Mutations in a minibinder against a bacterial manganese transport regulator

The binder covers a patch of the manganese transport regulator formed by several helices and an adjoining loop. Leucine, isoleucine, valine and alanine side chains make part of this surface greasy, and lysines, arginines and glutamates lie around them.

Target sequence: MEKPALTDAIQDYLREIYKLGSEEDPVSVTALAKRLGVSPASASAMVKKLAALGLAEHRPYGGVTLTAAGERVALEIIRHHRLLELYLAETLGLDIDDVHDEAERLEHAISEELEAKIDRALGYPTHDPHGDPIPDRDLKWPQSAAAASSRRAKRSPRSFTR

Starting binder sequence: MTPQEQFDQILERAIDLQEEAFDIPEEDNPKLAEAYRIRDEAYTFEAIERLLNGKMTEEDVAKIEAFIDAMEEALQ

This is the structural model for those sequences.
Amino acid sequence: MEKPALTDAIQDYLREIYKLGSEEDPVSVTALAKRLGVSPASASAMVKKLAALGLAEHRPYGGVTLTAAGERVALEIIRHHRLLELYLAETLGLDIDDVHDEAERLEHAISEELEAKIDRALGYPTHDPHGDPIPDRDLKWPQSAAAASSRRAKRSPRSFTR
Amino acid sequence: MTPQEQFDQILERAIDLQEEAFDIPEEDNPKLAEAYRIRDEAYTFEAIERLLNGKMTEEDVAKIEAFIDAMEEALQ
Repeated sequence: MEKPALTDAIQDYLREIYKLGSEEDPVSVTALAKRLGVSPASASAMVKKLAALGLAEHRPYGGVTLTAAGERVALEIIRHHRLLELYLAETLGLDIDDVHDEAERLEHAISEELEAKIDRALGYPTHDPHGDPIPDRDLKWPQSAAAASSRRAKRSPRSFTR
Repeated sequence: MTPQEQFDQILERAIDLQEEAFDIPEEDNPKLAEAYRIRDEAYTFEAIERLLNGKMTEEDVAKIEAFIDAMEEALQ
């Protein structure tokens, strides 16, 4: 059974809003459109849908912010992506340069059950093969990542502050 | 008609109402503030997960319809 294209787009947008929020808050629609490679009109239309779904808040001159629900969806996709990258690299031996694109293709498709099995098979990892932290099953950032992130503070996940 | 299909029918109305309310301060419209509170109760993480997986329930749709009704009341 295939997921609808709308649900994949929702997840992609929420993930990118979350990531951009570490650099600017609220996130501008222009920055979001550029990051996603879509027109500003397309980004604006999707942000309105996210707002109607209670996943984001948007004011035309105030940018976009995630609601608590939107943030949780974003963190789940980040967790899916980073677990998949580590699994593909460590267990299946894919080249580190190839794991990102493959994880992007798969991240919308994995079930929560499959994610849990991957997490266990990897020994409940805290970081992906690029050294980025992986949200845990409660969608919390690893404590050691928070302490060790001084070298990466400019890229630190937003959830450590809210 | 399934609850997922019912939601698809009401989604455009929810978008239109939120666009109509975009410039209205909540401090000047307590009904609007109440409508947004109803929205927050309708869109729990569990409800959003059901939506994203095509598994919305009749209760999920009813809560979103209550949000739409509250918005319509606020914007009269």

Every structure and outcome here comes from computation, and none rests on a binding measurement.

The starting binder, a helical protein of 76 residues, meets the target mainly through its first helix, its third helix and the loop leading into the third. The first helix lies along target Lys48, Lys49 and Leu53 and reaches Pro60, while the third faces target Thr7, Ile10, Leu55, Arg72 and Val73. Each candidate is made from the working design, meaning the best so far, and is compared with it. Mutations always refer to the binder.

Candidate 1. Phe45Ser replaces an aromatic ring in the third helix that rests against target Arg72. The mutation is computed to be unfavorable, and the starting sequence remains the working design. The model cannot place this variant on the target with confidence, so the contacts of the serine are unknown. A phenyl ring can cover the long stem and flat end of an arginine, and a small, polar serine probably leaves that surface bare.

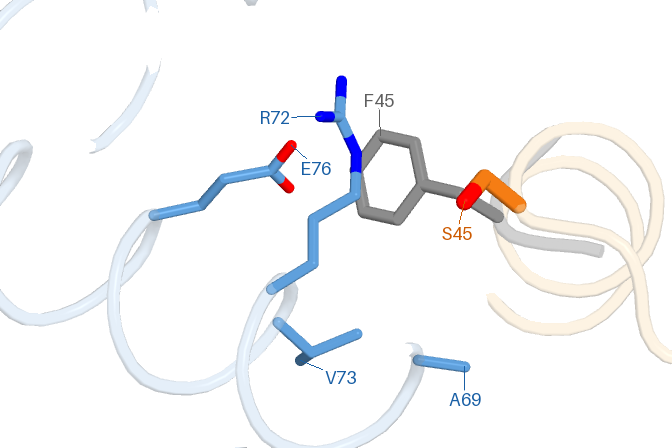
Phe45Ser near target Ala69, Arg72, Val73 and Glu76, with the old side chain in gray, the new one in orange and target residues in blue, as in all close-ups. Only one of the repeated predictions is pictured each time, with dashes for its possible hydrogen bonds; the text counts only contacts that most of the models share.

Candidate 2. Leu11Met is paired with Glu49Ala. Leu11, in the first helix, only grazes target Ala52 and Leu53, while Glu49, in the third, sits near the like charges of target Glu76 and Glu112. Together they are computed to be strongly unfavorable and are dropped. No dependable binding arrangement emerges. Removing an acid from beside other acids might be expected to relieve repulsion, but any such gain is hidden here, and the loss cannot be assigned to either mutation.

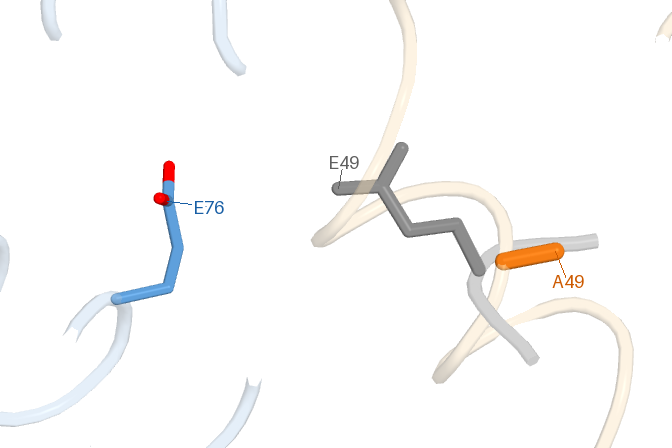
Glu49Ala beside target Glu76.

Candidate 3. Leu11Arg, on its own, puts a long, positively charged side chain where the leucine brushes target Ala52 and Leu53. The result is computed to be very unfavorable, and Leu11 stays. The position of the binder becomes uncertain. A charge is likely to be costly against these nonpolar residues, and the size of the loss suggests that the leucine matters more than its light contact implies, perhaps by fitting closely between the binder's helices and the target.

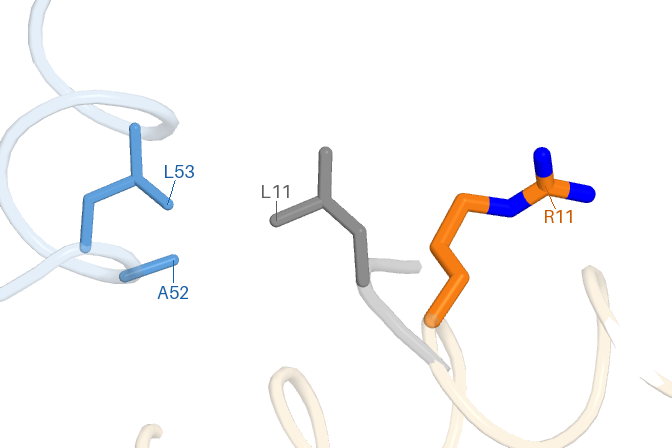
Leu11Arg with target Ala52 and Leu53, the variant overlaid on the earlier design's pose.

Candidate 4. Leu51Ala shortens a third-helix side chain that lies against target Leu53. This is computed to be unfavorable and is not kept. The complex is too uncertain to show what the alanine touches. Although alanine suits a helix, its methyl group probably falls short of Leu53 and gives up a snug contact between hydrophobic side chains.

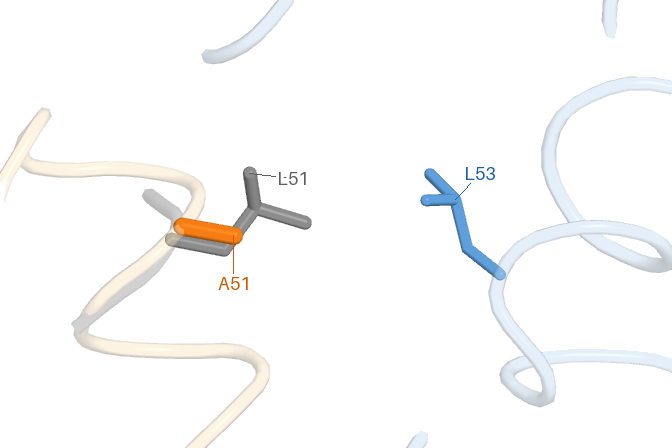
Leu51Ala and target Leu53, the variant overlaid on the earlier design's pose.

Candidate 5. Glu19Gln comes with Arg39Val. Glu19, in the first helix, lies along target Lys48 and forms a salt bridge with it. Arg39, in the second helix, makes only glancing contact with target Ala51, Gly54 and Glu57. The pair is computed to be unfavorable, so both original residues stay. Neither new side chain can be located reliably at the interface. Glutamine lacks the charge for a salt bridge, and valine has neither the reach nor the hydrogen bond donors of arginine, so either could account for the loss.

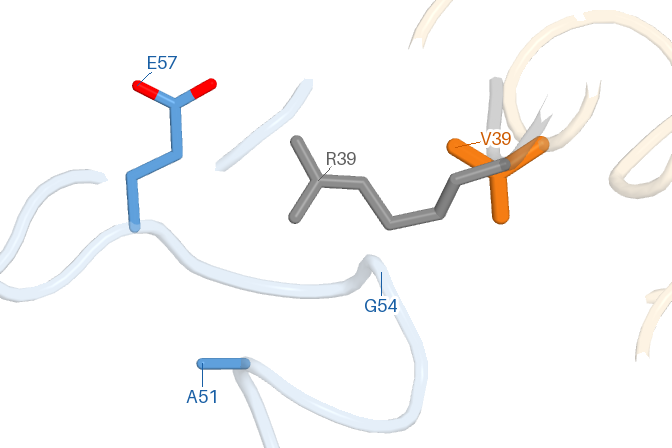
Arg39Val with target Ala51, Gly54 and Glu57, the variant overlaid on the earlier design's pose.

Candidate 6. Phe7Tyr adds a hydroxyl to the first-helix ring that presses on target Leu53. Small as it is, the addition is computed to be unfavorable, and the phenylalanine is retained. The model settles on no clear placement for the variant. One plausible reason is that the hydroxyl enters nonpolar surroundings, where it would have to shed water without finding a hydrogen bond partner.

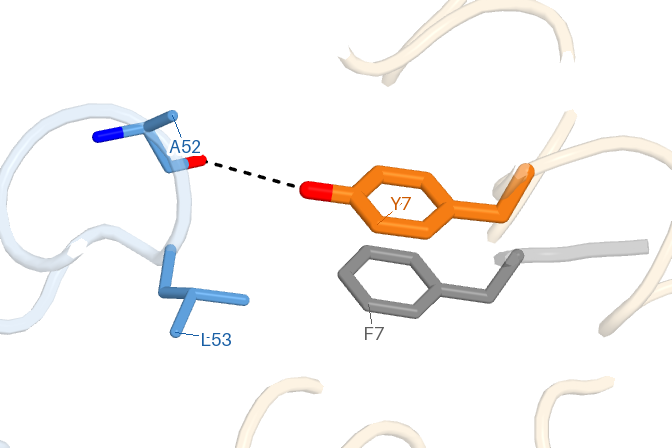
Phe7Tyr next to target Ala52 and Leu53.

Candidate 7. Leu11Met and Phe45Leu alter the light contact with target Ala52 and Leu53 and the ring on target Arg72. Both keep their positions hydrophobic. The combination is computed to be strongly unfavorable and is set aside. No trustworthy contacts are available to explain it. Leu11Met also appears in the large loss of candidate 2, which casts suspicion on the flexible, unbranched methionine, but it is never tested alone and the missing ring may contribute.

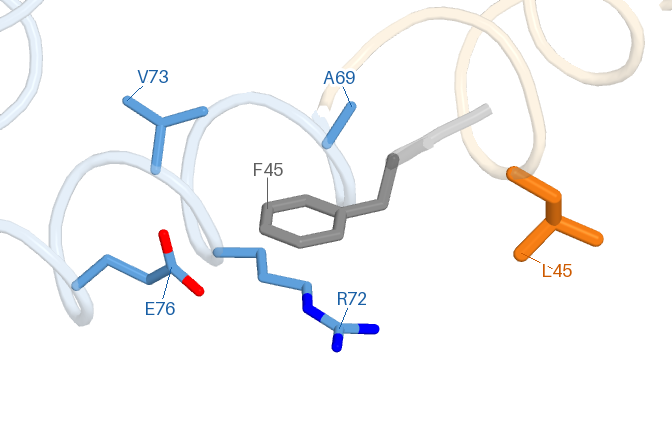
Phe45Leu with target Ala69, Arg72, Val73 and Glu76, the variant overlaid on the earlier design's pose.

Candidate 8. Leu51Ala and Leu52Val trim neighboring leucines in the third helix. Leu51 meets target Leu53, and Leu52 nestles among target Thr7, Ile10 and Val73. The double mutation is computed to be unfavorable, leaving the working design as it is. How the variant would sit is unresolved. Valine has less reach than leucine and suits a helix less well, but Leu51Ala already loses by itself, so this result says little about the valine.

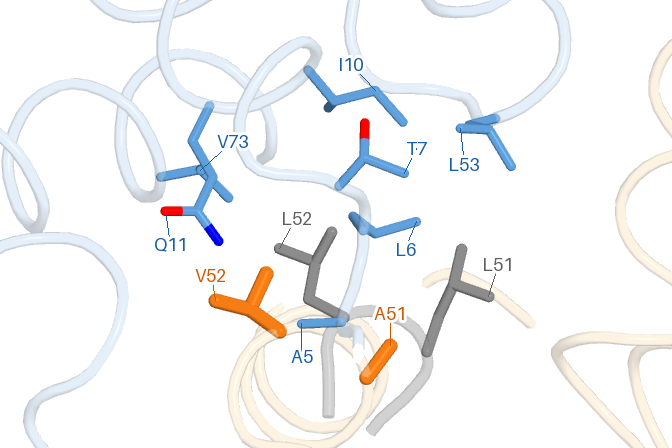
Leu52Val and Leu51Ala with target Ala5, Leu6, Thr7, Ile10, Gln11, Leu53 and Val73.

Candidate 9. Phe45Tyr and Leu52Phe enlarge the binder side chains that touch target Arg72 and the cluster of Thr7, Ile10 and Val73. The added bulk is computed to be unfavorable and is not adopted. Again the docking is uncertain. A rigid ring may fit poorly in the space that Leu52 occupies, or the hydroxyl at position 45 may be unwelcome, and this candidate does not separate the two.

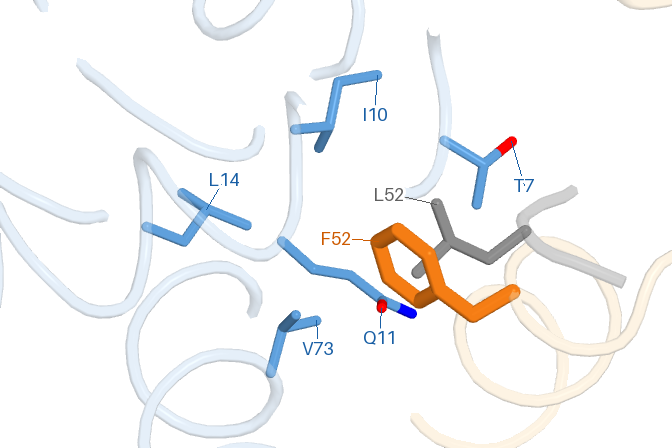
Leu52Phe among target Thr7, Ile10, Gln11, Leu14 and Val73.

Candidate 10. Leu11Ile moves the branch point of the side chain that skims target Ala52 and Leu53, and Ile48Thr replaces a third-helix residue resting on target Leu55. This candidate is computed to be unfavorable, and neither mutation is carried forward. The prediction offers no firm view of the new interface. Threonine would present a smaller, more polar surface to Leu55, while isoleucine may fit differently from leucine despite having the same size. Either could be responsible.

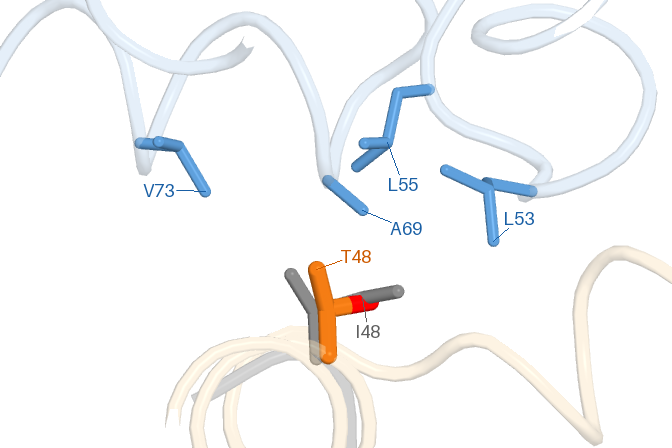
Ile48Thr with target Leu53, Leu55, Ala69 and Val73.

Candidate 11. Asn29Leu is combined with Tyr43Leu. Asn29, in the second helix, has no lasting contact with the target. Tyr43, in the loop before the third helix, lies over target Ala52, Leu53 and Gly54 and hydrogen bonds to the backbone of Ala52. The pair is computed to be favorable and becomes the working design. Leu29 still makes no steady contact, while Leu43 touches only Leu53 and loses the hydrogen bond. The contacts alone do not explain the gain. A compact leucine may let the surfaces settle together, or Leu29 may stabilize the binder's own helix, so the credit stays with the pair.

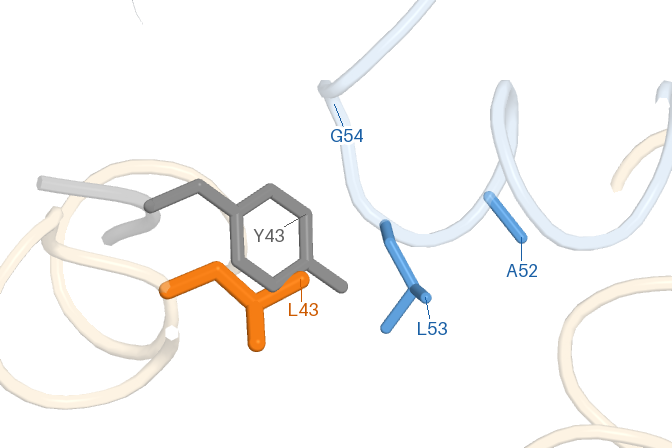
Tyr43Leu beside target Ala52, Leu53 and Gly54.

Candidate 12. Asp8Glu lengthens an acidic side chain in the first helix that scarcely reaches target Leu6. The mutation is computed to be favorable and joins the working design. Glu8 now lies against Leu6. Its extra methylene probably supplies nonpolar contact while leaving the charge exposed to water, and glutamate is also generally better suited to a helix than aspartate.

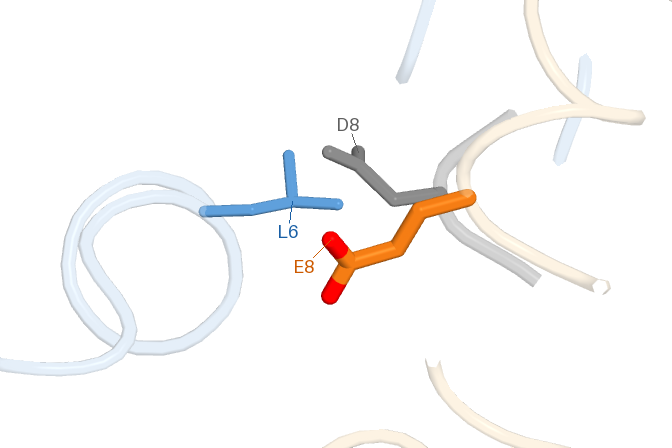
Asp8Glu next to target Leu6.

Candidate 13. Phe22Trp enlarges the first-helix ring that, in the working design, covers target Arg59 and Pro60. The exchange is computed to be roughly neutral, so Phe22 stays. Tryptophan keeps these contacts and extends to target His58. This loop appears to have room for either ring, but touching more of it brings no clear predicted benefit.

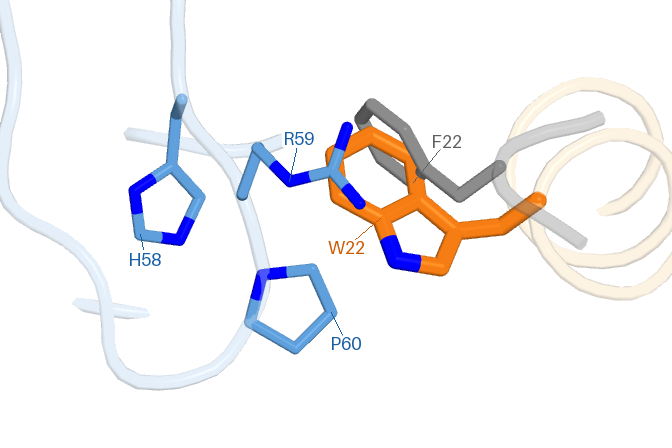
Phe22Trp against target His58, Arg59 and Pro60.

Candidate 14. Leu43Phe puts an aromatic ring in place of the loop leucine that contacts target Leu53. It is computed to be strongly unfavorable, and the leucine is kept. Phe43 still touches Leu53, but elsewhere binder Gln18 loses its hydrogen bond to the backbone of target Ala52. The ring may shift the binder enough to break this bond. That would fit candidate 11, where replacing a ring at this position is part of a gain.

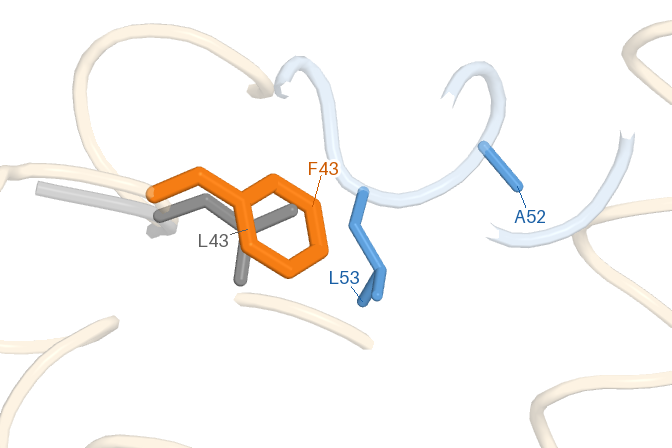
Leu43Phe with target Ala52 and Leu53.

Candidate 15. Ile15Val removes a methyl group from a first-helix residue lying against target Lys48 and Lys49. The smaller side chain is computed to be favorable and enters the working design. Val15 keeps contact with both lysines, and binder Arg39 gains a hydrogen bond to the backbone of target Ala52. Valine seems large enough to cover the lysine stems while allowing a closer approach, which could bring the arginine within range.

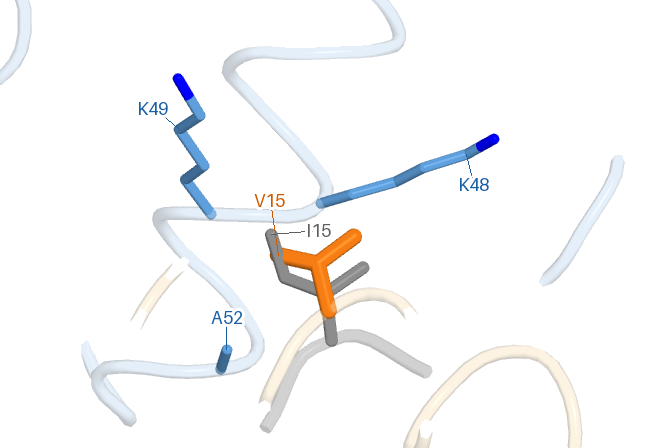
Ile15Val with target Lys48, Lys49 and Ala52.

Candidate 16. Leu43Met and Glu49Leu change the loop residue on target Leu53 and the acid near target Glu76 and Glu112. The outcome is computed to be very unfavorable, and the working design is unchanged. The variant has no well-defined place on the target. Methionine may fit less neatly than leucine, or a hydrophobic residue may be ill suited to the charged surroundings of position 49. Both candidates that remove Glu49 lose heavily, though each carries another mutation.

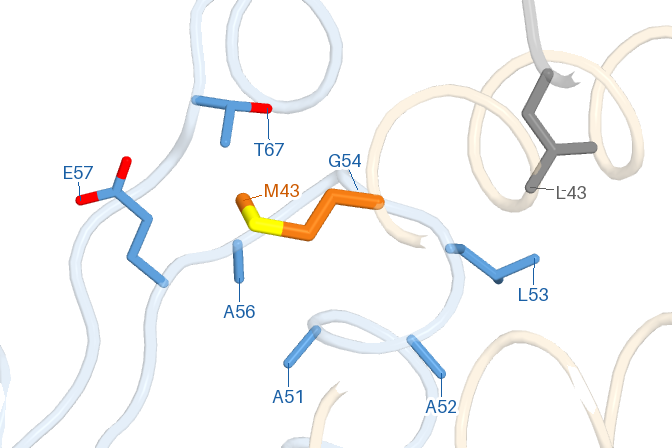
Leu43Met with target Ala51, Ala52, Leu53, Gly54, Ala56, Glu57 and Thr67, the variant overlaid on the earlier design's pose.

The best design overall is candidate 15, which carries Asp8Glu, Ile15Val, Asn29Leu and Tyr43Leu. It is computed to be far more favorable than the start, and its interface is predicted with confidence.

Final binder sequence: MTPQEQFEQILERAVDLQEEAFDIPEEDLPKLAEAYRIRDEALTFEAIERLLNGKMTEEDVAKIEAFIDAMEEALQ

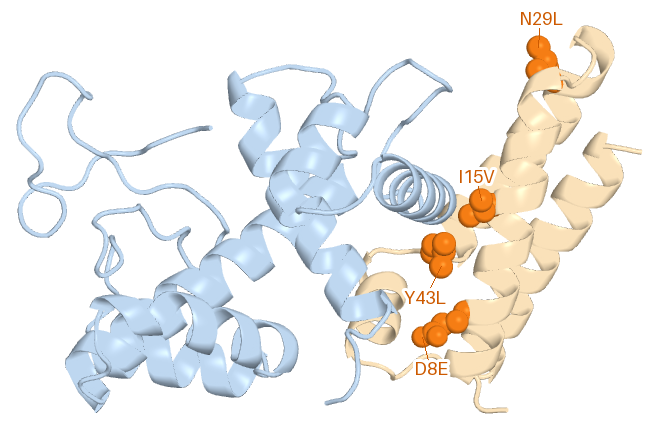
The final complex, with the target in pale blue, the binder in pale orange and the side chains that differ from the start as orange spheres.

The predictions favor a close hydrophobic fit around target Leu53, supplied by binder Phe7, Leu11, Leu43 and Leu51. They count against a hydroxyl on the ring at position 7, arginine at 11, phenylalanine at 43 and alanine at 51. The third helix extends the nonpolar contact, with Phe45 on target Ala69, Arg72 and Val73, Ile48 on target Leu55, and Leu52 among target Thr7, Ile10, Gln11 and Val73. Serine at 45 is disfavored, while the evidence for keeping Ile48 and Leu52 comes only from paired mutations.

Along the first helix, the predictions favor glutamate at 8 to reach target Leu6 and a compact valine at 15 against target Lys48 and Lys49. Either phenylalanine or tryptophan serves at 22 over the target loop. The modelled polar anchors are the salt bridge from binder Glu19 to target Lys48 and the hydrogen bonds from binder Gln18 to the backbone of target Lys48 and Ala52 and from binder Arg39 to that of Ala51 and Ala52. Nearby bulk that could displace these bonds is best avoided. Binder Glu49 remains close to target acids, but nothing tried supports replacing it with a nonpolar residue.